# Side-chain replacements in an antibody Fv against a bacterial helix-turn-helix protein

A helical glutamate stands out in this site on a bacterial DNA-binding helix-turn-helix protein: in the starting model, both CDR-H1 and CDR-H2 of the antibody Fv gather around it. CDR-H3 meets the end of another helix, and the light chain faces a charged stretch bearing arginine, lysine and aspartate. All structures and binding effects described here are computed, not measured.

Target sequence: MNEQFIRSRLSRLREEKQVSERKMSLDLGHSTSYIRSITSGRTLPSMSEFLYICEYLGITPMEFFNDRESWRGS

Starting Fv: VH: QVQLVQSGAEVKKPGSSVKVSCKASGGTFTYGLIHWVRQAPGQGLEYLGYILPLSGLTNYNEKFKGRVTITADKSTSTAYMELSSLRSEDTAVYYCARDDSKKTPTSMAYWGQGTMVTVSS VL: DVVMTQSPLSLPVTLGQPASISCRSSQSLLDDGGYTLLYWFQQRPGQSPRRLIYKGSNLDSGVPDRFSGSGSGTDFTLKISRVEAEDVGVYYCMQDDESPRTFGQGTKLEIK

Here is the predicted structure of the unmutated complex.
């Protein structure tokens, strides 16, 4: 697993959850570009911010890294 | 399936504080925002703020800045809202509401039964 | 804050007739991702609010299909195709676009 997997998975999960990068950034207490900066390759979140992101999206860290799409149909 | 059960009614004096609890139960405990909303008698709904209950991230309506504190205890699946320096205009029913974050995150899908807080001198 | 304006504030309706409630926002609720951040709630007398419509037009589970939501940008409508006695209550729109979340003033639906 590499950084591109994290960025791609975040983008896919966000789209499946039907939340924009802007709204997600703002609800997480950041500027409007926060999520974009992660998905565009400029940054990665800290472990704390990663946990906030998972909680916001309604998934566990385990589900984030799972190759299966278990969060969709469960 | 998700149920939010709030603490009982409170009668308070001006200048004191109140802390309302909101216990989540039923189904799978899920992540997502827990919001607090109030309704003064005969009035509409007014937003107070939210918390991510597992991580503790909060956001407050600026109107209540410095008077409202939202917390959570993940071991008991309970969120709390504390309002300090109470005034008579804080008399209202206080609601907690929870997002549905399981399939498609959507705001305020589940509501508690409400807690009447009466502030009288 | 985003101002949400509902009309009418009082809506007497004959049983079995349609009802329509309007909600206008002071800014567009169509998000850059194409999502409409507008919600509708029903509050029956003596009860907690209940969500009816999420993200503009999506009907919540368990809500009768005589309810529908439409609109875009700044103008939104909740429709009830045939009003029933159980529909009595106050209806609120809410924007989920900016902090703080804000609600319309409410529309009291009554059977005349």
């Amino acid at each position: 697993m590499n950084e591109q997997f994290i960025r791609s998975r975040l983008s896919r999960l966000r789209e499946e959850k039907q939340v924009s990068e802007r709204k997600m950034s703002l609800d997480l207490g950041h500027s409007t570009s926060y999520i974009r900066s992660i998905t565009s390759g400029r940054t990665l979140p800290s472990m704390s911010e990663f946990l906030y992101i998972c909680e916001y999206l309604g998934i566990t860290p385990m589900e984030f890294f799972n190759d299966r799409e278990s969060w969709r149909g469960s | 399936q998700v149920q939010l059960v709030q603490s009982g009614a409170e009668v308070k004096k001006p200048g004191s504080s109140v802390k309302v609890s909101c216990k989540a139960s039923g189904g799978t405990f899920t992540y997502g925002l827990i919001h607090w909303v109030r309704q003064a008698p005969g009035q509409g709904l007014e937003y107070l703020g939210y918390i991510l209950p597992l991580s503790g991230l909060t956001n407050y309506n600026e109107k209540f800045k410095g008077r409202v504190t939202i917390t959570a205890d993940k071991s008991t699946s309970t969120a709390y809202m504390e309002l300090s320096s109470l005034r008579s205009e804080d008399t209202a029913v206080y609601y907690c509401a929870r997002d549905d974050s399981k399939k498609t995150p959507t705001s305020m899908a589940y509501w508690g039964q409400g807690t009447m807080v009466t502030v009288s001198s | 804050d985003v101002v949400m304006t509902q009309s009418p504030l009082s809506l007497p309706v004959t049983l079995g007739q349609p009802a329509s409630i309007s909600c206008r926002s002071s800014q567009s609720l169509l998000d850059d991702g194409g999502y409409t951040l507008l919600y509708w709630f029903q509050q029956r007398p003596g009860q907690s609010p209940r969500r009816l419509i999420y993200k503009g037009s999506n009907l919540d589970s368990g809500v009768p299909d005589r309810f529908s939501g439409s609109g875009s940008g700044t103008d939104f409508t909740l429709k009830i195709s045939r009003v029933e006695a159980e529909d009595v209550g106050v209806y609120y729109c809410m924007q989920d676009d900016e902090s703080p979340r804000t609600f319309g003033q409410g529309t009291k639906l009554e059977i005349k």

The prefixes H: and L: mark the antibody's heavy and light chains, and target residues have no prefix. Numbering is sequential along each chain and follows no antibody scheme. Each design is made from the running best, initially the starting Fv, and ranked against it.

## H:Gly32Lys

With H:Gly32Lys in CDR-H1, predicted affinity decreases. The glycine forms a backbone-to-backbone hydrogen bond with Glu55, whereas the lysine finds no lasting partner. H:Leu52 also loses its packing against Tyr52, and H:Lys102 its backbone hydrogen bond to Lys17. A long side chain here probably disturbs how the neighbouring loops sit.

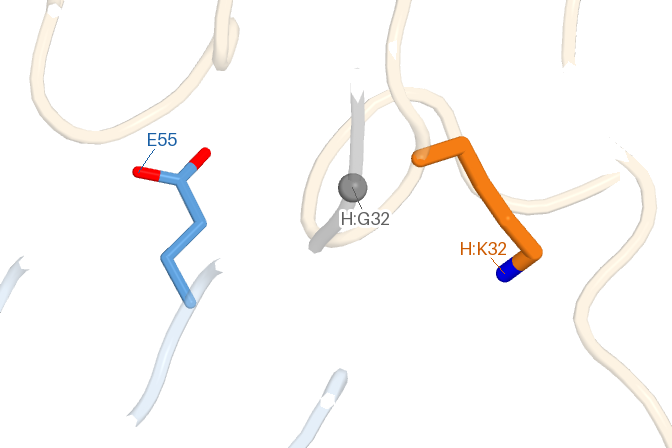
H:Gly32Lys beside Glu55, with the old side chain in gray, the new one in orange and the target in blue. In every panel, a dashed line is a polar contact in that particular model; only those that persist from model to model count as bonds in the text.

## L:Tyr35Leu

Predicted binding is essentially unchanged by L:Tyr35Leu in CDR-L1. The tyrosine lies across Gln18, Val19 and Ser20, while the smaller leucine reaches only Val19. Packing of H:Leu57 on Leu28 and of H:Thr104 on Gln18 also disappears. These losses seem to cost little, perhaps because a hydrophobic contact with Val19 suffices. The running best keeps tyrosine.

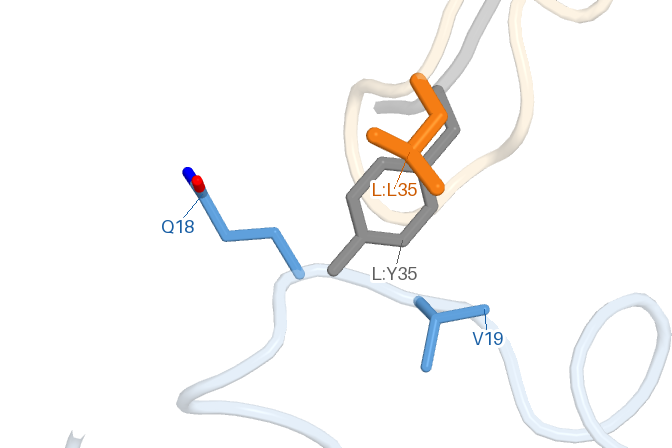
L:Tyr35Leu near Gln18 and Val19, with the earlier binder superimposed on the new pose.

## H:Tyr31Lys

H:Tyr31Lys in CDR-H1 is predicted to destabilize the complex. The aromatic ring covers Glu55, Gly58, Ile59 and Thr60, but lysine retains only Gly58. A new hydrogen bond from L:Lys55 to the Lys17 backbone apparently does not make up for the lost surface, and the replacement is dropped.

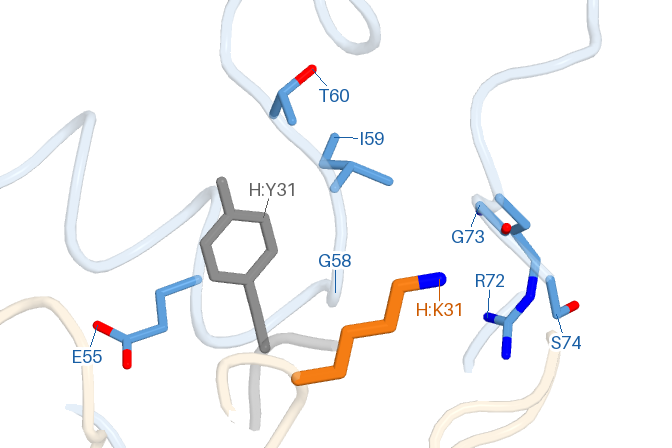
H:Tyr31Lys with nearby target residues, including Glu55, Gly58, Ile59 and Thr60.

## H:Ser55Trp

Predicted affinity falls sharply with H:Ser55Trp in CDR-H2. The serine rests against Tyr52 and hydrogen-bonds to Glu55 through both its backbone and its hydroxyl. The tryptophan design cannot be placed reliably on the target, so its contacts are unknown. Losing the hydroxyl and forcing a large ring into a close fit are both plausible causes.

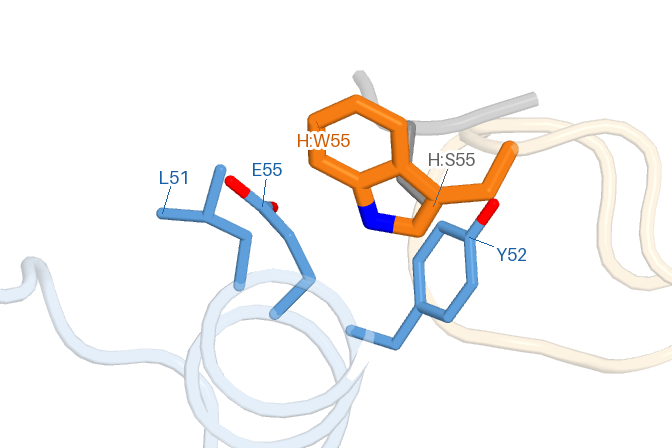
H:Ser55Trp alongside Leu51, Tyr52 and Glu55.

## H:Lys103Leu

The predicted effect of H:Lys103Leu in CDR-H3 is negative. The lysine only grazes Glu16 and Lys17, and the leucine makes no persistent contact, so direct contacts do not explain the result. Lysine may offer a longer-range attraction to Glu16, or simply suit an exposed loop better.

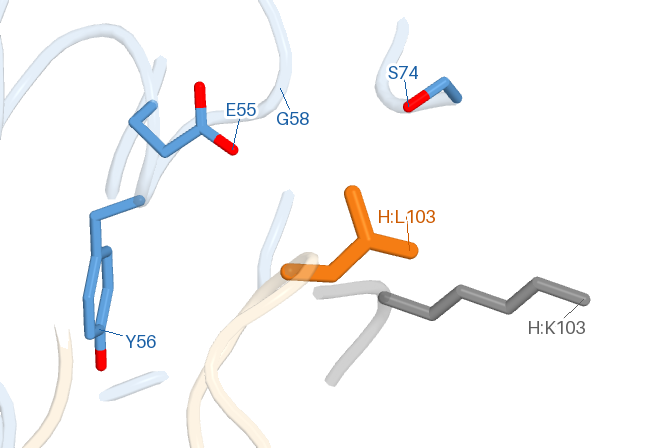
H:Lys103Leu with Glu55, Tyr56, Gly58 and Ser74, the earlier binder overlaid on the new pose.

## H:Leu52Tyr

H:Leu52Tyr in CDR-H2 greatly reduces predicted binding. Leucine sits against Tyr52 and Glu55, the same target residues that H:Ser55 engages. With tyrosine, no trustworthy model of the complex emerges. The longer, rigid ring probably does not fit between this loop and the target helix, and leucine stays.

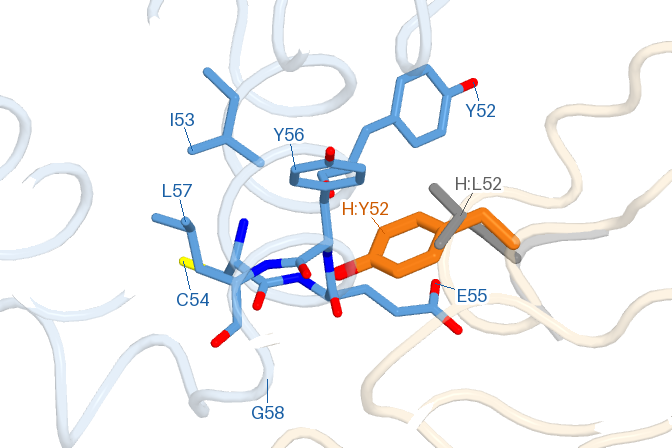
H:Leu52Tyr overlaid on the earlier design's pose, beside the target stretch from Tyr52 to Gly58.

## H:Pro53Tyr

H:Pro53Tyr, also in CDR-H2, leaves predicted binding about the same. Proline has only a marginal contact with Glu55, while the tyrosine hydrogen-bonds to it through the backbone. Meanwhile, H:Gly32 loses its backbone bond to Glu55, so gain and loss may cancel. The replacement is not carried forward.

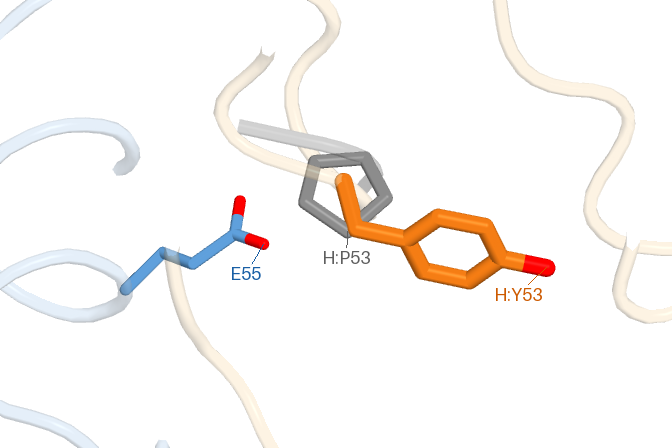
H:Pro53Tyr next to Glu55.

## L:Asp31Glu

With L:Asp31Glu in CDR-L1, predicted affinity decreases steeply. Aspartate hydrogen-bonds to Ser20, just before the helix carrying Arg22 and Lys23, and the glutamate design has no well-defined binding arrangement. The charge is the same and only a methylene group is added, which suggests that reach and geometry matter here.

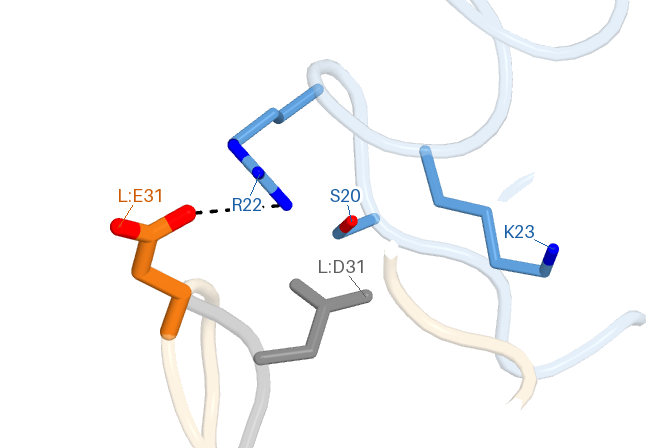
L:Asp31Glu with Ser20, Arg22 and Lys23.

## H:Ser101Asp

H:Ser101Asp in CDR-H3 has a strongly negative predicted effect. Serine hydrogen-bonds to Lys17 through its backbone, and the placement of the aspartate design is uncertain. Aspartate could in principle keep a backbone bond, so that contact alone gives no explanation. The added charge may alter the loop's shape or be costly to bury.

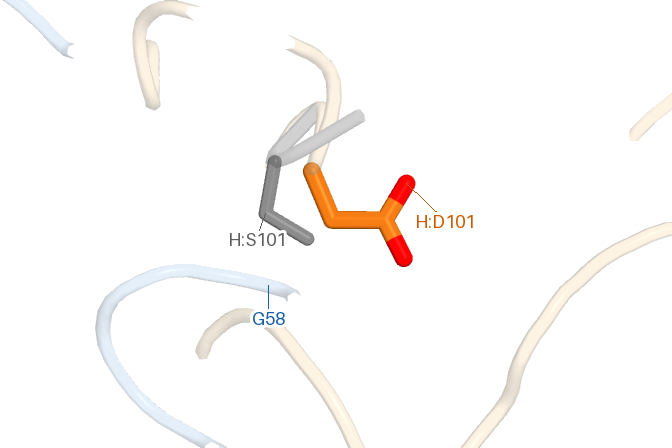
H:Ser101Asp near Gly58, superimposed on the earlier design's pose.

## L:Asp96Arg

L:Asp96Arg in CDR-L3 is predicted to destabilize the complex severely. Aspartate holds Lys23 with a salt bridge and a backbone hydrogen bond, whereas the arginine design yields no dependable pose. Reversing the charge likely turns attraction into repulsion, especially as the positive L:Arg101 already lies close to Lys23. The starting Fv remains the running best.

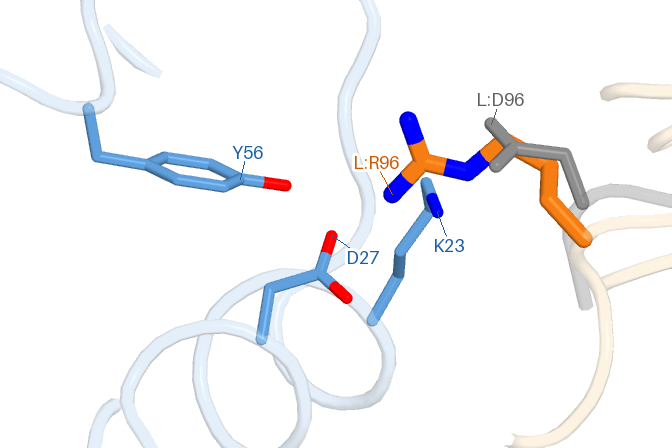
L:Asp96Arg laid onto the earlier design's pose, with Lys23, Asp27 and Tyr56.

## L:Asp97Phe

Predicted affinity rises with L:Asp97Phe in CDR-L3, and this design becomes the running best. The aspartate's salt bridge with Arg22 gives way to packing against that residue and a hydrogen bond to it from the phenylalanine backbone. Elsewhere, H:Tyr31 loses contact with Ile59. Arginine's long side chain and flat guanidinium group pair well with aromatic rings, and L:Glu98 already supplies a negative charge for Arg22, which may make the aspartate dispensable.

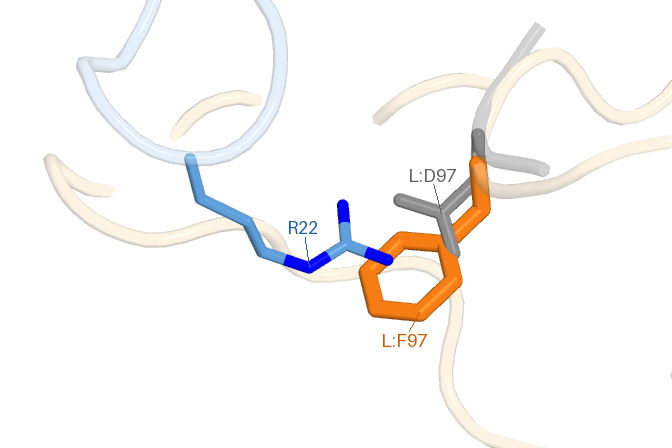
L:Asp97Phe beside Arg22.

## L:Ser99Gln

Adding L:Ser99Gln in CDR-L3 improves predicted binding. Serine has no consistent contact with the target, but glutamine hydrogen-bonds to the backbone of Leu26. Its extra length appears to bridge a gap, outweighing the loss of the backbone bond between L:Asp96 and Lys23. The running best now carries L:Asp97Phe + L:Ser99Gln.

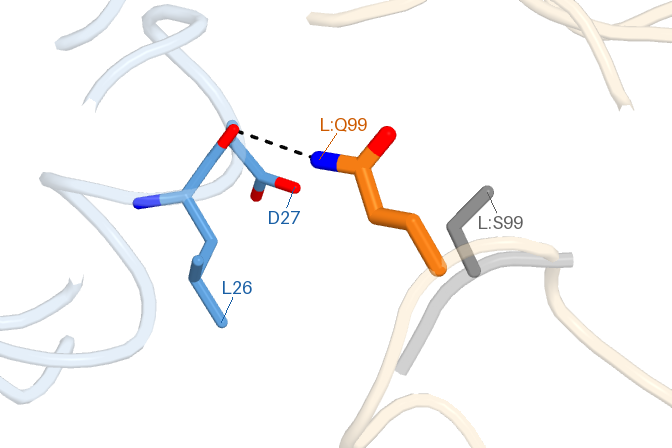
L:Ser99Gln with Leu26 and Asp27.

## H:Gly32Ser

H:Gly32Ser causes a large fall in predicted affinity. In the running best, this glycine only brushes Glu55, and serine makes no stable contact. H:Leu57 leaves Leu28, and L:Asp32 loses both its bond to the Arg22 backbone and its proximity to the like-charged Glu21. Hydrogen bonds appear from H:Thr104 to Gln18 and from the L:Asp96 backbone to Lys23.

These mixed changes do not readily explain the size of the effect. Because lysine and serine both fare poorly here, the loop may depend on glycine's small size or backbone freedom. Glycine is retained.

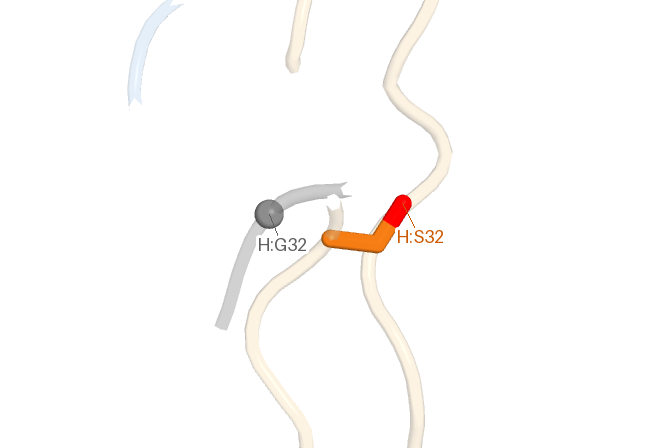
H:Gly32Ser, with no target residue near enough to be drawn.

## H:Ser55Asp

Predicted binding is greatly reduced by H:Ser55Asp. In place of serine's contacts with Tyr52 and Glu55, the modelling offers no reliable complex. Aspartate would bring a negative charge next to Glu55 and, when ionized, cannot donate a side-chain hydrogen bond. Together with the tryptophan result, this points to a need for a small, neutral donor, and serine stays.

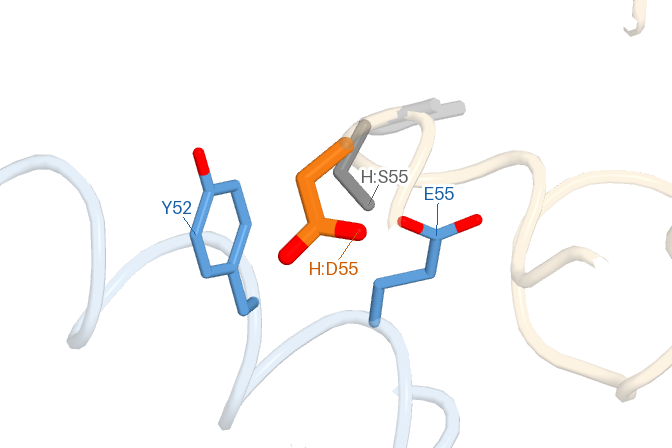
H:Ser55Asp beside Tyr52 and Glu55, overlaid on the earlier design's pose.

## H:Pro105Tyr

H:Pro105Tyr in CDR-H3 is predicted to stabilize the complex and joins the running best. Proline simply leans on Lys17, whereas tyrosine forms a backbone-to-backbone hydrogen bond with it and lies against Lys23 and Tyr56. Elsewhere, H:Leu33 gains packing with Tyr56 and H:Leu52 with Tyr52, while H:Tyr50 adds a hydrogen bond to the Leu26 backbone. The benefit may come both from the backbone NH that proline lacks and from a ring large enough to span the space between the target's helices.

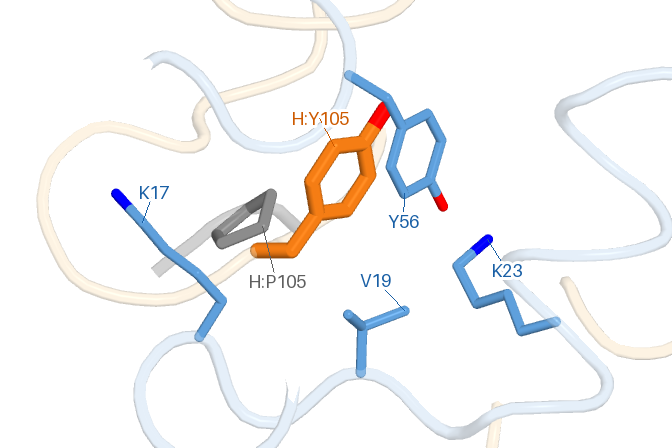
H:Pro105Tyr among Lys17, Val19, Lys23 and Tyr56.

## L:Gln99Asp

With L:Gln99Asp, predicted affinity falls. The glutamine's hydrogen bond to the Leu26 backbone disappears, and aspartate gains no lasting contact. Although L:Asp96 recovers its backbone bond to Lys23, H:Leu33 loses Tyr56 and H:Tyr105 loses Lys23. Like serine, aspartate is probably too short, and it also lacks an amide donor and may be repelled by Asp27. Glutamine is kept.

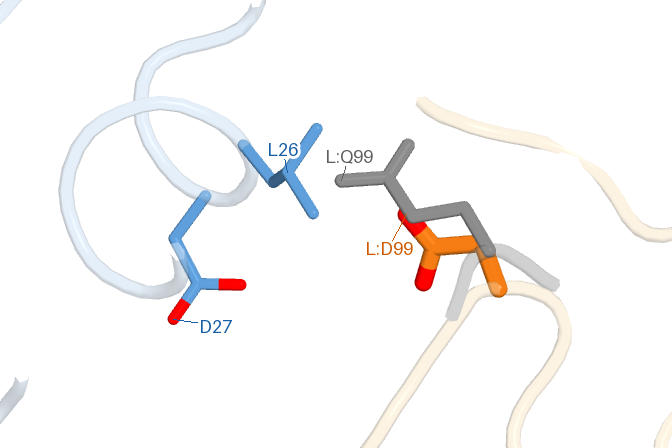
L:Gln99Asp near Leu26 and Asp27.

## L:Asp97Phe + L:Ser99Gln + H:Pro105Tyr

The best design in the series combines L:Asp97Phe + L:Ser99Gln + H:Pro105Tyr. Its predicted binding is greatly improved over that of the starting Fv, and its interface is modelled with confidence.

Final Fv: VH: QVQLVQSGAEVKKPGSSVKVSCKASGGTFTYGLIHWVRQAPGQGLEYLGYILPLSGLTNYNEKFKGRVTITADKSTSTAYMELSSLRSEDTAVYYCARDDSKKTYTSMAYWGQGTMVTVSS VL: DVVMTQSPLSLPVTLGQPASISCRSSQSLLDDGGYTLLYWFQQRPGQSPRRLIYKGSNLDSGVPDRFSGSGSGTDFTLKISRVEAEDVGVYYCMQDFEQPRTFGQGTKLEIK

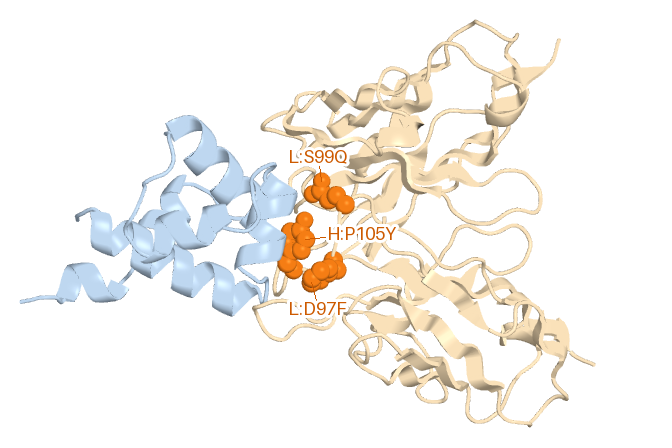
The whole final complex, with the target in pale blue, the binder in pale orange and the side chains that differ from the start as orange spheres.

## What the target wants from a binder

Around Tyr52 and Glu55, the predictions favor a close-fitting CDR-H2, with an aliphatic side chain at H:Leu52 and a small, neutral hydrogen-bond donor at H:Ser55. In CDR-H1 they favor glycine at H:Gly32. They also prefer H:Tyr31 to lysine, although that ring is not among the final design's steady contacts.

At Lys17, the favored design relies on backbone hydrogen bonds from H:Ser101, H:Lys102 and H:Tyr105. The aromatic side chain of H:Tyr105 extends to Lys23 and Tyr56, with H:Leu33 and H:Tyr50 covering the adjoining surface around Asp27.

Along the charged helix, each target residue has its own preferred partner. The models favor short carboxylates at L:Asp31 for Ser20 and at L:Asp96 for Lys23, and they pair L:Arg101 with Asp27. Arg22 is better served by the ring of L:Phe97 beside L:Glu98 than by acids at both positions, and the Leu26 backbone suits the long, neutral donor of L:Gln99.

The predictions argue against larger rings at H:Leu52 or H:Ser55, adding a side chain at H:Gly32, lengthening L:Asp31, reversing the charge of L:Asp96 and exchanging H:Lys103 for leucine. They also disfavor aspartate at H:Ser55, H:Ser101 and L:Gln99, which suggests that a negative charge helps only where it has a well-placed partner.